Mutating a nanobody against Ktr system potassium uptake protein A

The target is Ktr system potassium uptake protein A from Cyanobacteriota, with this sequence: MESGLLAWPTVYSLGVLAVNLSSLSFFRNLRTSNRQFVVIGLGRFGRAVCITLHGLGYEVLAIDHDERRVTQVLTDRIAAHAIQLDSTQPSALREAGIFDFDTVIVAIGNYVEESVITTLNVKESGVPHVVAKASSEIHGKLLRRVGADHVVFPEHEMGCELARSLTRPGILDRFEIDPDNSIVEVVVPKAFDQKTIVDLDLRNRFGLTVLAVSQDAQREKFEINPSPVTRLKSGGVLVVIGSNKGIDRLPM

The binder is a nanobody (VHH) that starts as: QVQLQESGGGLVQAGGSLRLSCAASGHSLIGLAIGWFRQAPGKEREFVGAIKWLFGTTSYADSVKDRFTISRDNAKNTVYLEMNNLKPEDTAVYYCAAGRGGRDDLSNPEDYPYWGQGTQVTVSS

Here is the predicted structure of the unmutated complex.
């Protein structure tokens, strides 16, 4: 991404597809009226969060210990408000009023110690919703132990989704329920052409349940919970739920 | 803990103007909203308007929307309520309050843990 900060993709770029059921539970528990966010850590992920929240009309306070990063987000209008501070110091967070926010995103990626200490400081002070970026599975375990309410793995999640997109062009959209299970929107493969849902027996053969079907190439109208005798057309669209392994076995 | 002190109340003729001040101390205001409420004798406390400290976003009750303006002075940690075209119905004790700023609806007094002592505004006809 040669100029990603000035010509960055929309929130619906390749990085958006990592939402799962545990994520949905967290996000459904957030107050819908929450208009203010803090983002700590202004690397690539943190800046993307700031840009997206700001573009959606939310109020964002950006934080980094590095004065150059703070200056850059203000200059580039990535955030309207930014503060240089050391988030490992609870007194600095308190003086900056961080503990009065409902949602804090800890987007520190370079140093596990700083990430974990910051998450602890924010959560112990009573912030109800703490999201933290993890760089590895053990980092994520530590973040949960110190109080992170939701942990994201953006590089891993985006890398996996890219690989799936490159190797499964028939998958049009994917919503991850958990690490092993997804809802996917797929092109009906030639092998399924003119067969009924009952003939295909997707539940027993692939462990997949059909949620919806569209025969419209433009995907304008779906039949939800389709009849087992619904006949599929190649080039139409199926929406299925099940394991990633079962999805990967589809004849695409 | 946030400590709030109102000032600037008094007696004013109908159609006149008055500016109230709310000075804050003891706590950073960055994550907070400052709300103005009023209470006339025999009535429940009523939302007047609020400002989110860091972001400057304001909201107002419909009854005062075109007549009252809320602003802030960062250097003095002070919020102002400018009241114009005052009516006898505006007679009340005016309170400032502080609470979390991340709320979409700033009008609920239950969401404000910190309150000032109040200042009397009396509008004579």
């Amino acid at each position: 991404m040669e100029s990603g900060l000035l010509a960055w993709p929309t929130v619906y770029s390749l990085g958006v597809l990592a939402v799962n059921l545990s994520s949905l539970s967290f996000f459904r528990n957030l107050r819908t009226s929450n208009r203010q966010f803090v983002v700590i850590g202004l690397g690539r992920f943190g800046r993307a969060v700031c840009i997206t929240l700001h573009g959606l009309g939310y109020e964002v306070l950006a934080i980094d210990h590095d004065e150059r990063r703070v200056t850059q987000v203000l200059t580039d209008r990535i955030a309207a408000h930014a503060i240089q501070l050391d988030s490992t110091q609870p007194s600095a967070l308190r003086e900056a009023g961080i503990f009065d926010f409902d949602t804090v995103i800890v987007a520190i990626g370079n140093y596990v110690e700083e990430s974990v200490i910051t998450t602890l400081n924010v959560k112990e002070s009573g912030v109800p919703h703490v999201v933290a970026k993890a760089s590895s599975e053990i980092h994520g375990k530590l973040l949960r132990r110190v109080g992170a309410d939701h942990v994201v793995f953006p590089e891993h999640e985006m890398g996996c989704e890219l690989a799936r997109s490159l190797t499964r062009p028939g998958i049009l959209d994917r919503f991850e329920i958990d690490p092993d299970n997804s809802i996917v929107e797929v092109v009906v493969p030639k092998a399924f052409d003119q067969k009924t849902i009952v003939d295909l027996d997707l539940r027993n053969r692939f462990g997949l349940t059909v949620l919806a079907v569209s025969q419209d190439a433009q995907r304008e109208k779906f039949e939800i919970n389709p009849s087992p005798v619904t006949r599929l057309k190649s080039g139409g669209v199926l929406v299925v739920i099940g394991s990633n392994k079962g999805i990967d076995r589809l004849p695409m | 803990q946030v400590q709030l002190q109102e000032s600037g109340g008094g007696l004013v003729q109908a159609g006149g103007s008055l500016r109230l001040s709310c000075a804050a101390s003891g706590h950073s205001l960055i994550g907070l909203a400052i709300g103005w409420f009023r209470q006339a004798p025999g009535k429940e406390r009523e939302f007047v308007g609020a400002i989110k400290w860091l972001f400057g976003t304001t909201s107002y009750a419909d009854s005062v929307k075109d007549r009252f303006t809320i602003s802030r002075d960062n250097a003095k940690n002070t919020v102002y309520l400018e009241m114009n075209n005052l009516k006898p119905e505006d007679t009340a004790v005016y309170y400032c309050a502080a609470g979390r700023g991340g709320r979409d609806d700033l009008s609920n007094p239950e969401d404000y843990p910190y309150w000032g002592q109040g200042t009397q505004v009396t509008v004579s006809s």

Residues are numbered sequentially along each chain, not by an antibody scheme. Every structure and every change in binding described here is computed by a predictive model, not measured.

The site combines acidic residues (Glu59, Glu95, Asp100, Asp102), a largely nonpolar patch (Leu61, His81, Ala96, Phe101) and a polar stretch from Ser33 to Gln36. In the starting model, the binder's CDR1 lies along the target's Glu95 to Phe101, CDR2 meets Glu59, Leu61 and His81, and CDR3 spans Asp102 and the polar stretch. Each variant is built on and compared with the template, meaning the best design so far.

1. The predicted verdict on isoleucine in place of Leu32, with arginine in place of Asp104, is greatly reduced binding. In the template, Leu32 rests against the target's Asp100, while Asp104 lies by the target's Ser33 and Arg35. The model cannot place the variant reliably. A positive charge beside Arg35 may be repelled, but the isoleucine could also be responsible.

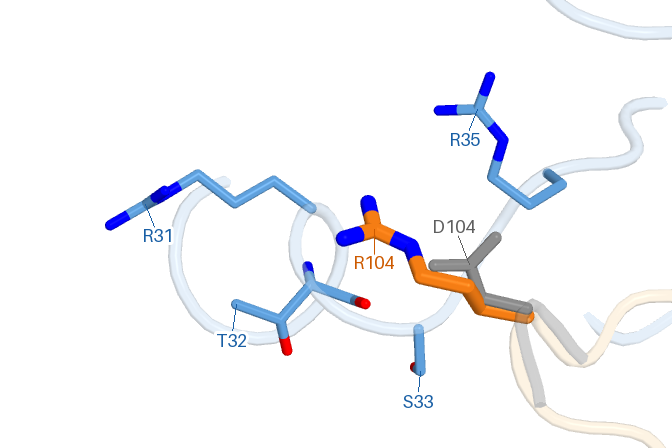
Arginine in place of Asp104 near the target's Arg31, Ser33 and Arg35, with the old side chain gray, the new one orange and target residues blue. The close-ups each come from a single predicted structure, whose polar contacts are dashed; only those that persist from model to model count as bonds in the text.

2. Putting lysine in place of His27 and histidine in place of Gly102 should make binding much weaker. His27 hydrogen-bonds to the target's Asp100, and the backbone of Gly102 to the target's Arg35 and Gln36. No dependable complex emerges with the mutations. Glycine lets a backbone approach closely, so a ring here may be hard to accommodate.

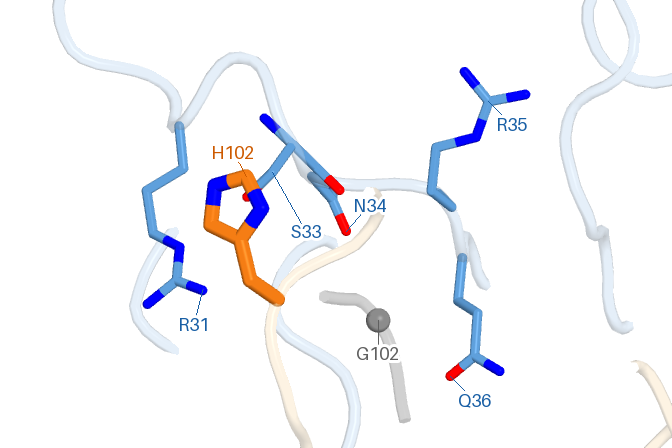
Histidine in place of Gly102, overlaid on the template's pose beside the target's Asn34, Arg35 and Gln36.

3. Lysine in place of both Arg100 and Arg103 strengthens predicted binding. Lys100 keeps the salt bridge to the target's Asp102 but gives up arginine's hydrogen bonds to the target backbone from Phe99 to Phe101. Position 103 only grazes the target with either residue. The contacts do not explain the gain. Both lysines enter the template.

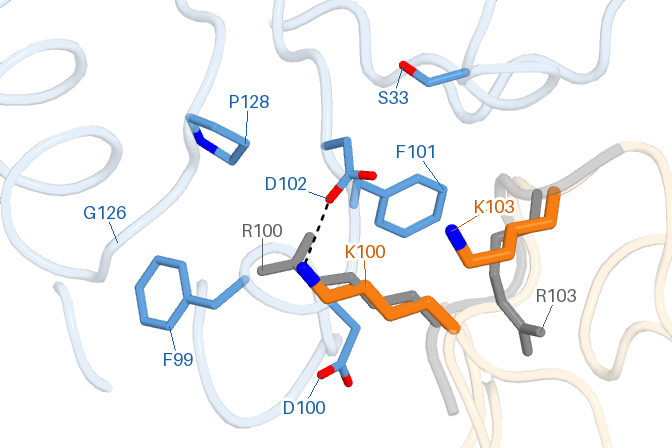
Lysines in place of Arg100 and Arg103, with the target's Ser33, Phe99, Asp100, Phe101 and Asp102.

4. With valine in place of Phe55, glycine in place of Lys103 and proline in place of Asp104, predicted affinity improves. Phe55 spreads across the target's Gln36, Glu59, Val60, His81 and Phe101, whereas valine touches just Glu59. Proline trades a salt bridge with the target's Arg35 for contact with Ser33, and position 103 stays peripheral. The binder's Ile30 now reaches the target's Leu61 and His81, so removing the ring may let CDR1 settle closer. No single mutation can be credited, and all three carry forward.

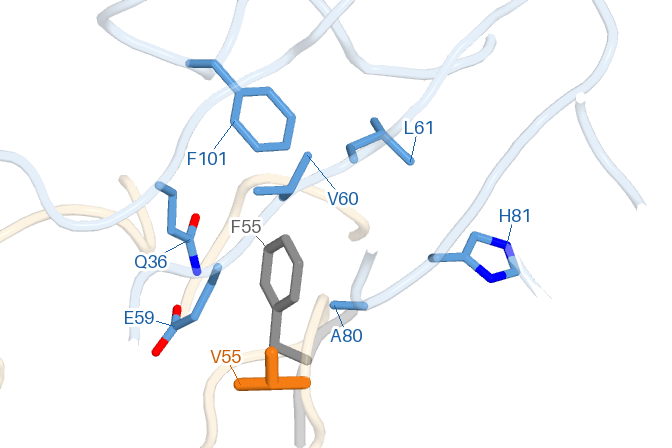
Valine in place of Phe55, among the target's Gln36, Glu59, Val60, His81 and Phe101.

5. For arginine in place of Lys100 and lysine in place of Gly102, the computed verdict is sharply reduced binding. The template's salt bridge to the target's Asp102 and backbone bonds to Arg35 and Gln36 give way to an uncertain placement. Arginine was accommodated at position 100 in the starting design, so suspicion falls on Lys102, which brings bulk and positive charge near the target's Arg35.

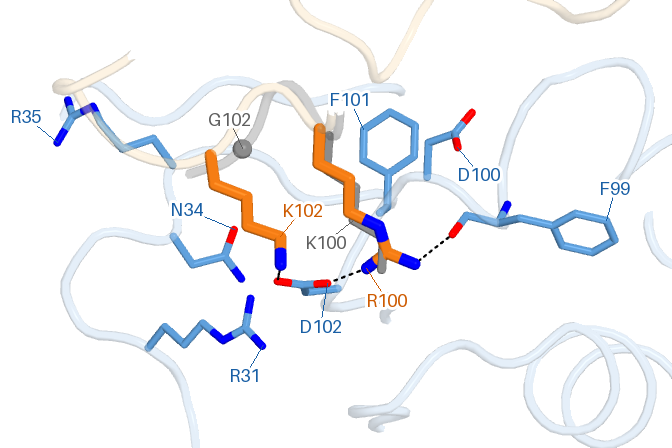
Arginine in place of Lys100 and lysine in place of Gly102, near the target's Arg35, Asp100 and Asp102.

6. Introducing tryptophan in place of Leu54, asparagine in place of Lys100 and histidine in place of Gly102 should weaken binding greatly. Leu54 nestles among the target's Gln36, Glu59, Leu61, Ala80 and Phe101, where tryptophan may be too large. Asparagine cannot form the salt bridge to the target's Asp102, and histidine again replaces the close-fitting glycine. The model finds no convincing arrangement, and any of the three could be the cause.

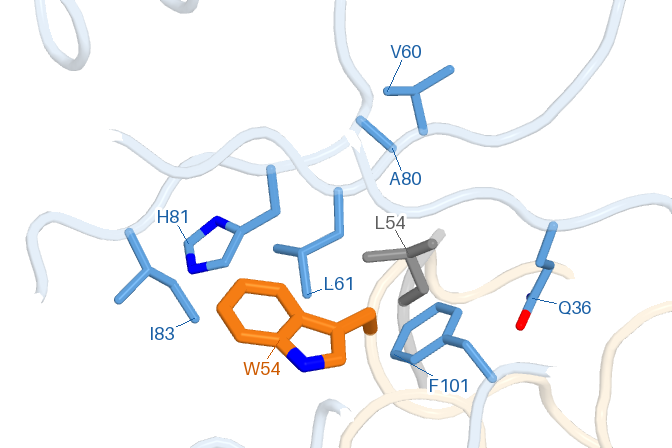
Tryptophan in place of Leu54, overlaid on the template's pose near the target's Leu61, Ala80, His81 and Phe101.

7. Tyrosine in place of Ile30, with arginine in place of Gly103, strengthens binding in the model. Tyrosine keeps isoleucine's contacts with the target's Leu61 and His81, leaves Gly97, and adds Ile83 and Phe101. The binder's His27 also settles against the target's Glu95, Gly97 and Phe99, though Leu54 loses some contact. A broad ring suits this nonpolar patch and is the likelier contributor, since Arg103 only brushes the target's Ser33. Both mutations join the template.

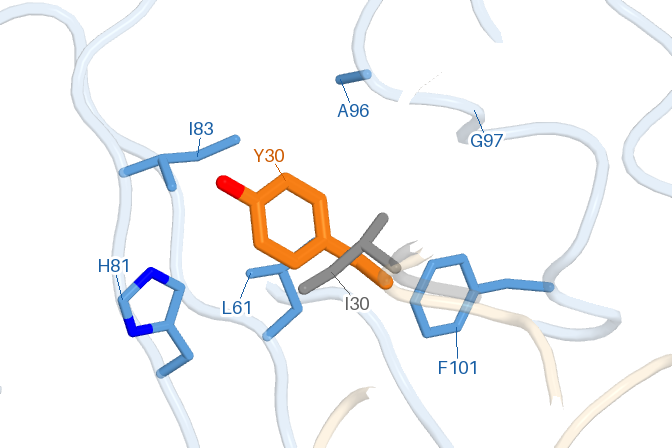
Tyrosine in place of Ile30, with the target's Leu61, His81, Ile83 and Phe101.

8. After leucine in place of Tyr30 and aspartate in place of Gly102, expected affinity is reduced. Leucine touches the same target residues as tyrosine. The new aspartate hydrogen-bonds to the backbone of the target's Arg35 and Gln36, but sits close to the target's own Asp102. The binder's Ser28 and Gly101 each lose a hydrogen bond. Charge repulsion is a plausible cause, though leucine's smaller surface may contribute.

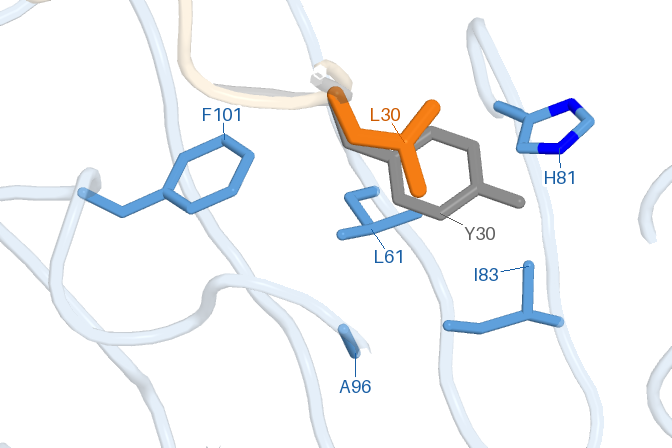
Leucine in place of Tyr30, with the target's Leu61, His81, Ile83 and Phe101.

9. The modelled verdict on tyrosine in place of Ser28 and threonine in place of Gly101 is much weaker binding. Tyr28 keeps the backbone pairing with the target's Glu95 but loses serine's side-chain hydrogen bond. Thr101 still bonds to the target's Gln36, yet the binder's Gly102 loses its bonds to Arg35 and Gln36, and Pro104 leaves the target's Ser33. The added bulk may lift CDR3 off the surface.

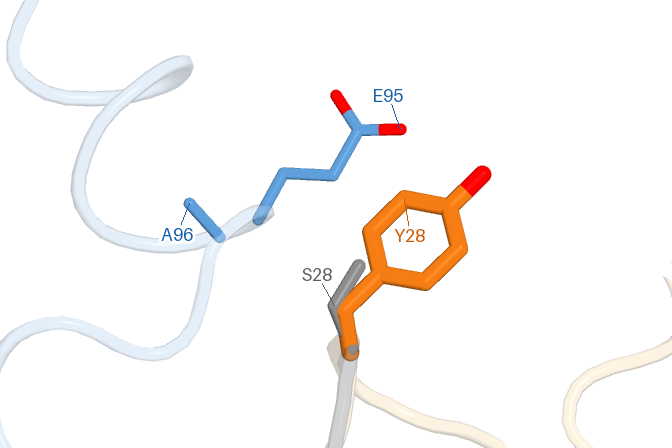
Tyrosine in place of Ser28, beside the target's Glu95 and Ala96.

10. Using glycine in place of Tyr30 and asparagine in place of Arg103 should make binding far weaker. Glycine vacates the patch that tyrosine covers, only skimming the target's Gln36 and Phe101, and the binder's Ser28 loses a hydrogen bond to the target's Glu95. Asn103 makes no lasting contact, but arginine made little there, so the missing ring is the more probable cause.

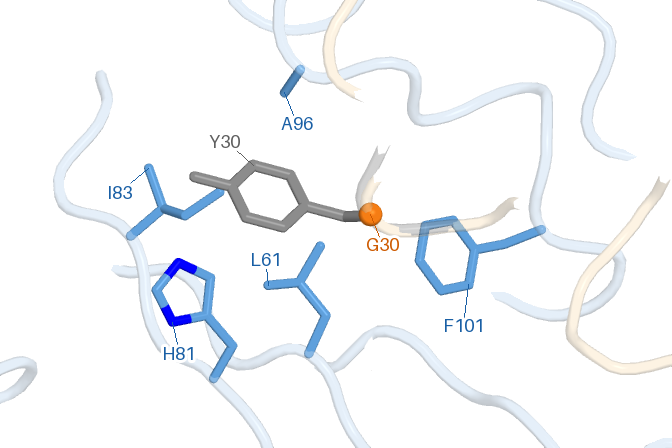
Glycine in place of Tyr30, with the target's Leu61, His81, Ile83 and Phe101.

11. Aspartate in place of both Lys52 and Leu54 severely weakens predicted binding. Lys52 forms a salt bridge with the target's Glu59, and Leu54 lies against Glu59, Leu61 and Ala80. The variant has no trustworthy docked position. Its carboxylates would face an acidic residue and a nonpolar surface, which probably disfavors both.

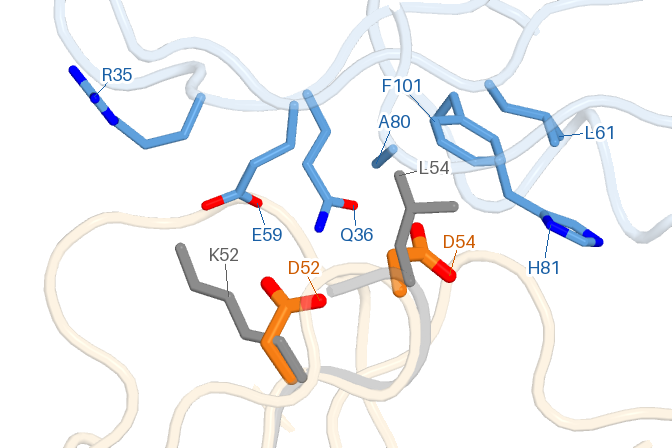
Aspartates in place of Lys52 and Leu54, overlaid on the template's pose near the target's Glu59, Leu61 and Ala80.

12. With alanine in place of Tyr30 and tyrosine in place of Lys52, computed affinity falls steeply. Alanine reaches only the target's Phe101, leaving Leu61, His81 and Ile83. Tyr52 exchanges the salt bridge to the target's Glu59 for a hydrogen bond to Arg35. The binder's Gly31 gains a bond to the target's Gln36, but His27, Ser28 and Leu54 all lose contacts. The new bonds apparently cannot replace the lost packing and charge pairing.

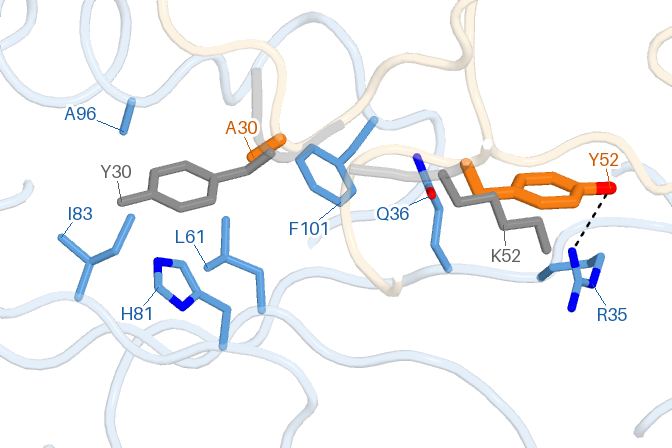
Alanine in place of Tyr30 and tyrosine in place of Lys52, with the target's Arg35, Leu61, His81 and Phe101.

13. The predicted verdict on tyrosine in place of Lys52 and glutamine in place of Gly102 is greatly reduced binding. Tyr52 again forfeits the salt bridge, this time scarcely reaching the target's Gln36. Gln102 hydrogen-bonds to the target's Asp102, but the backbone bonds from binder positions 101 and 102 to the target's Arg35 and Gln36 disappear. With Tyr30 intact, the result suggests that CDR1 cannot compensate for losses in both other loops.

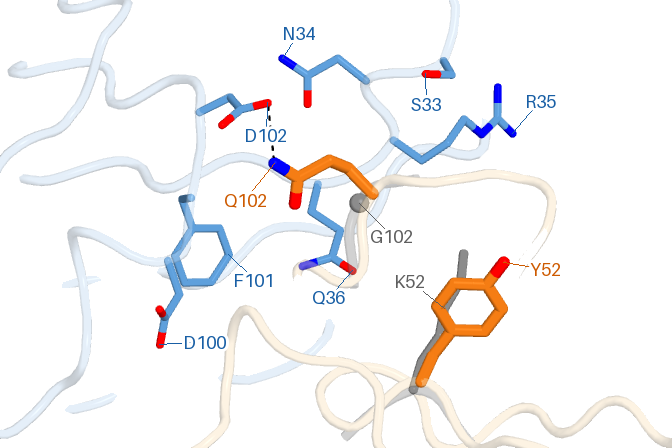
Glutamine in place of Gly102 and tyrosine in place of Lys52, near the target's Arg35, Gln36 and Asp102.

14. Combining isoleucine in place of Tyr30, arginine in place of Lys100 and tryptophan in place of Pro104 should make binding weaker. Isoleucine misses the target's Ile83, and the binder's His27 and Ser28 loosen around the target's Glu95. Arg100 keeps the salt bridge and adds a bond to the backbone of the target's Phe99. Trp104 leaves the target's Ser33 for Thr32 and Arg35. These new CDR3 contacts seem not to offset a looser CDR1.

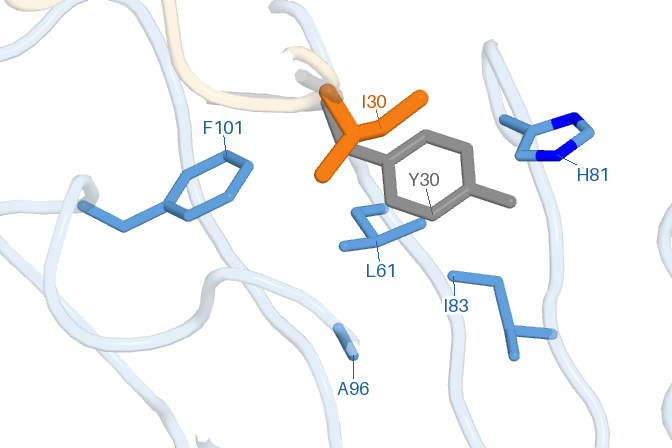
Isoleucine in place of Tyr30, with the target's Leu61, His81, Ile83 and Phe101.

15. Aspartate in place of Gly31, with phenylalanine in place of Leu54, greatly weakens binding in the model, which gives no reliable complex. Gly31 lies at the edge of the target's Gln36, Asp100 and Phe101, so aspartate could bring both crowding and repulsion. Phenylalanine may fit poorly where leucine meets the target's Glu59, Leu61 and Ala80. The two effects cannot be separated.

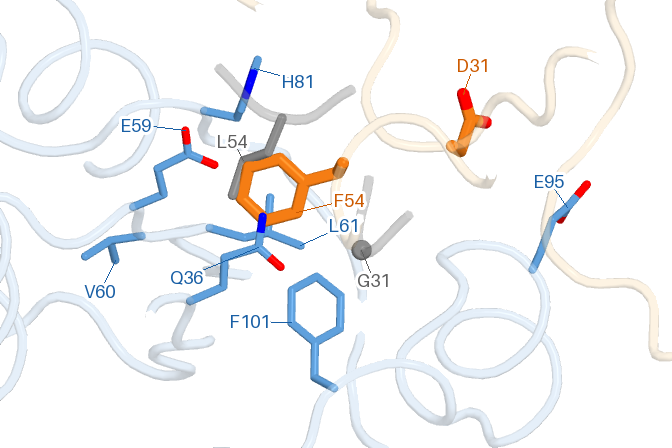
Phenylalanine in place of Leu54 and aspartate in place of Gly31, near the target's Gln36, Glu59, Leu61 and Phe101.

The best design is variant 7, which has a confidently modelled interface and is predicted to bind far better than the start. It carries Tyr30, Val55, Lys100 and Pro104, while position 103 has returned to its original arginine.

Its sequence is: QVQLQESGGGLVQAGGSLRLSCAASGHSLYGLAIGWFRQAPGKEREFVGAIKWLVGTTSYADSVKDRFTISRDNAKNTVYLEMNNLKPEDTAVYYCAAGKGGRPDLSNPEDYPYWGQGTQVTVSS

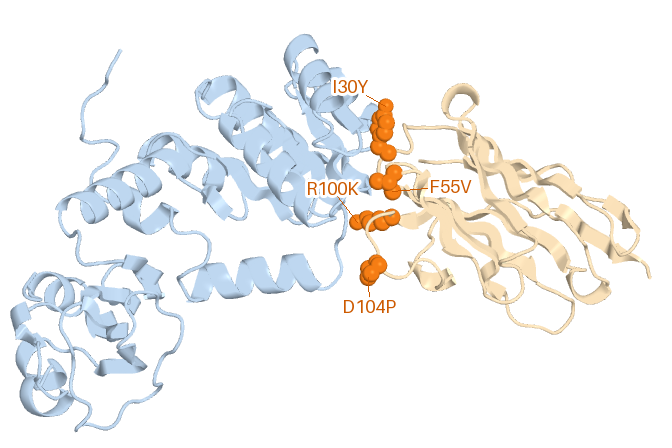
The whole final complex, with the target pale blue, the binder pale orange and the side chains that differ from the start as orange spheres.

For this target, the predictions favor a large side chain at binder position 30, with tyrosine the best of those tried, covering the target's Leu61, His81, Ile83 and Phe101. Beside it, the binder's His27 and Ser28 supply hydrogen bonds to the target's Asp100 and Glu95. Positive charges at binder positions 52 and 100 pair with the target's Glu59 and Asp102, and lysine serves at both. Moderate aliphatic side chains suit positions 54 and 55. Glycines at 101 and 102 let CDR3 bond through its backbone to the target's Arg35 and Gln36, while proline fits at 104 and position 103 makes little contact.

The predictions argue against a very small residue at binder position 30, losing the charge at 52, rings or acids at 54, added side chains at 101 or 102, and acids near the target's carboxylates. Because every variant combines mutations, these preferences are inferences, best supported where they recur, as at positions 30, 52, 54 and 102.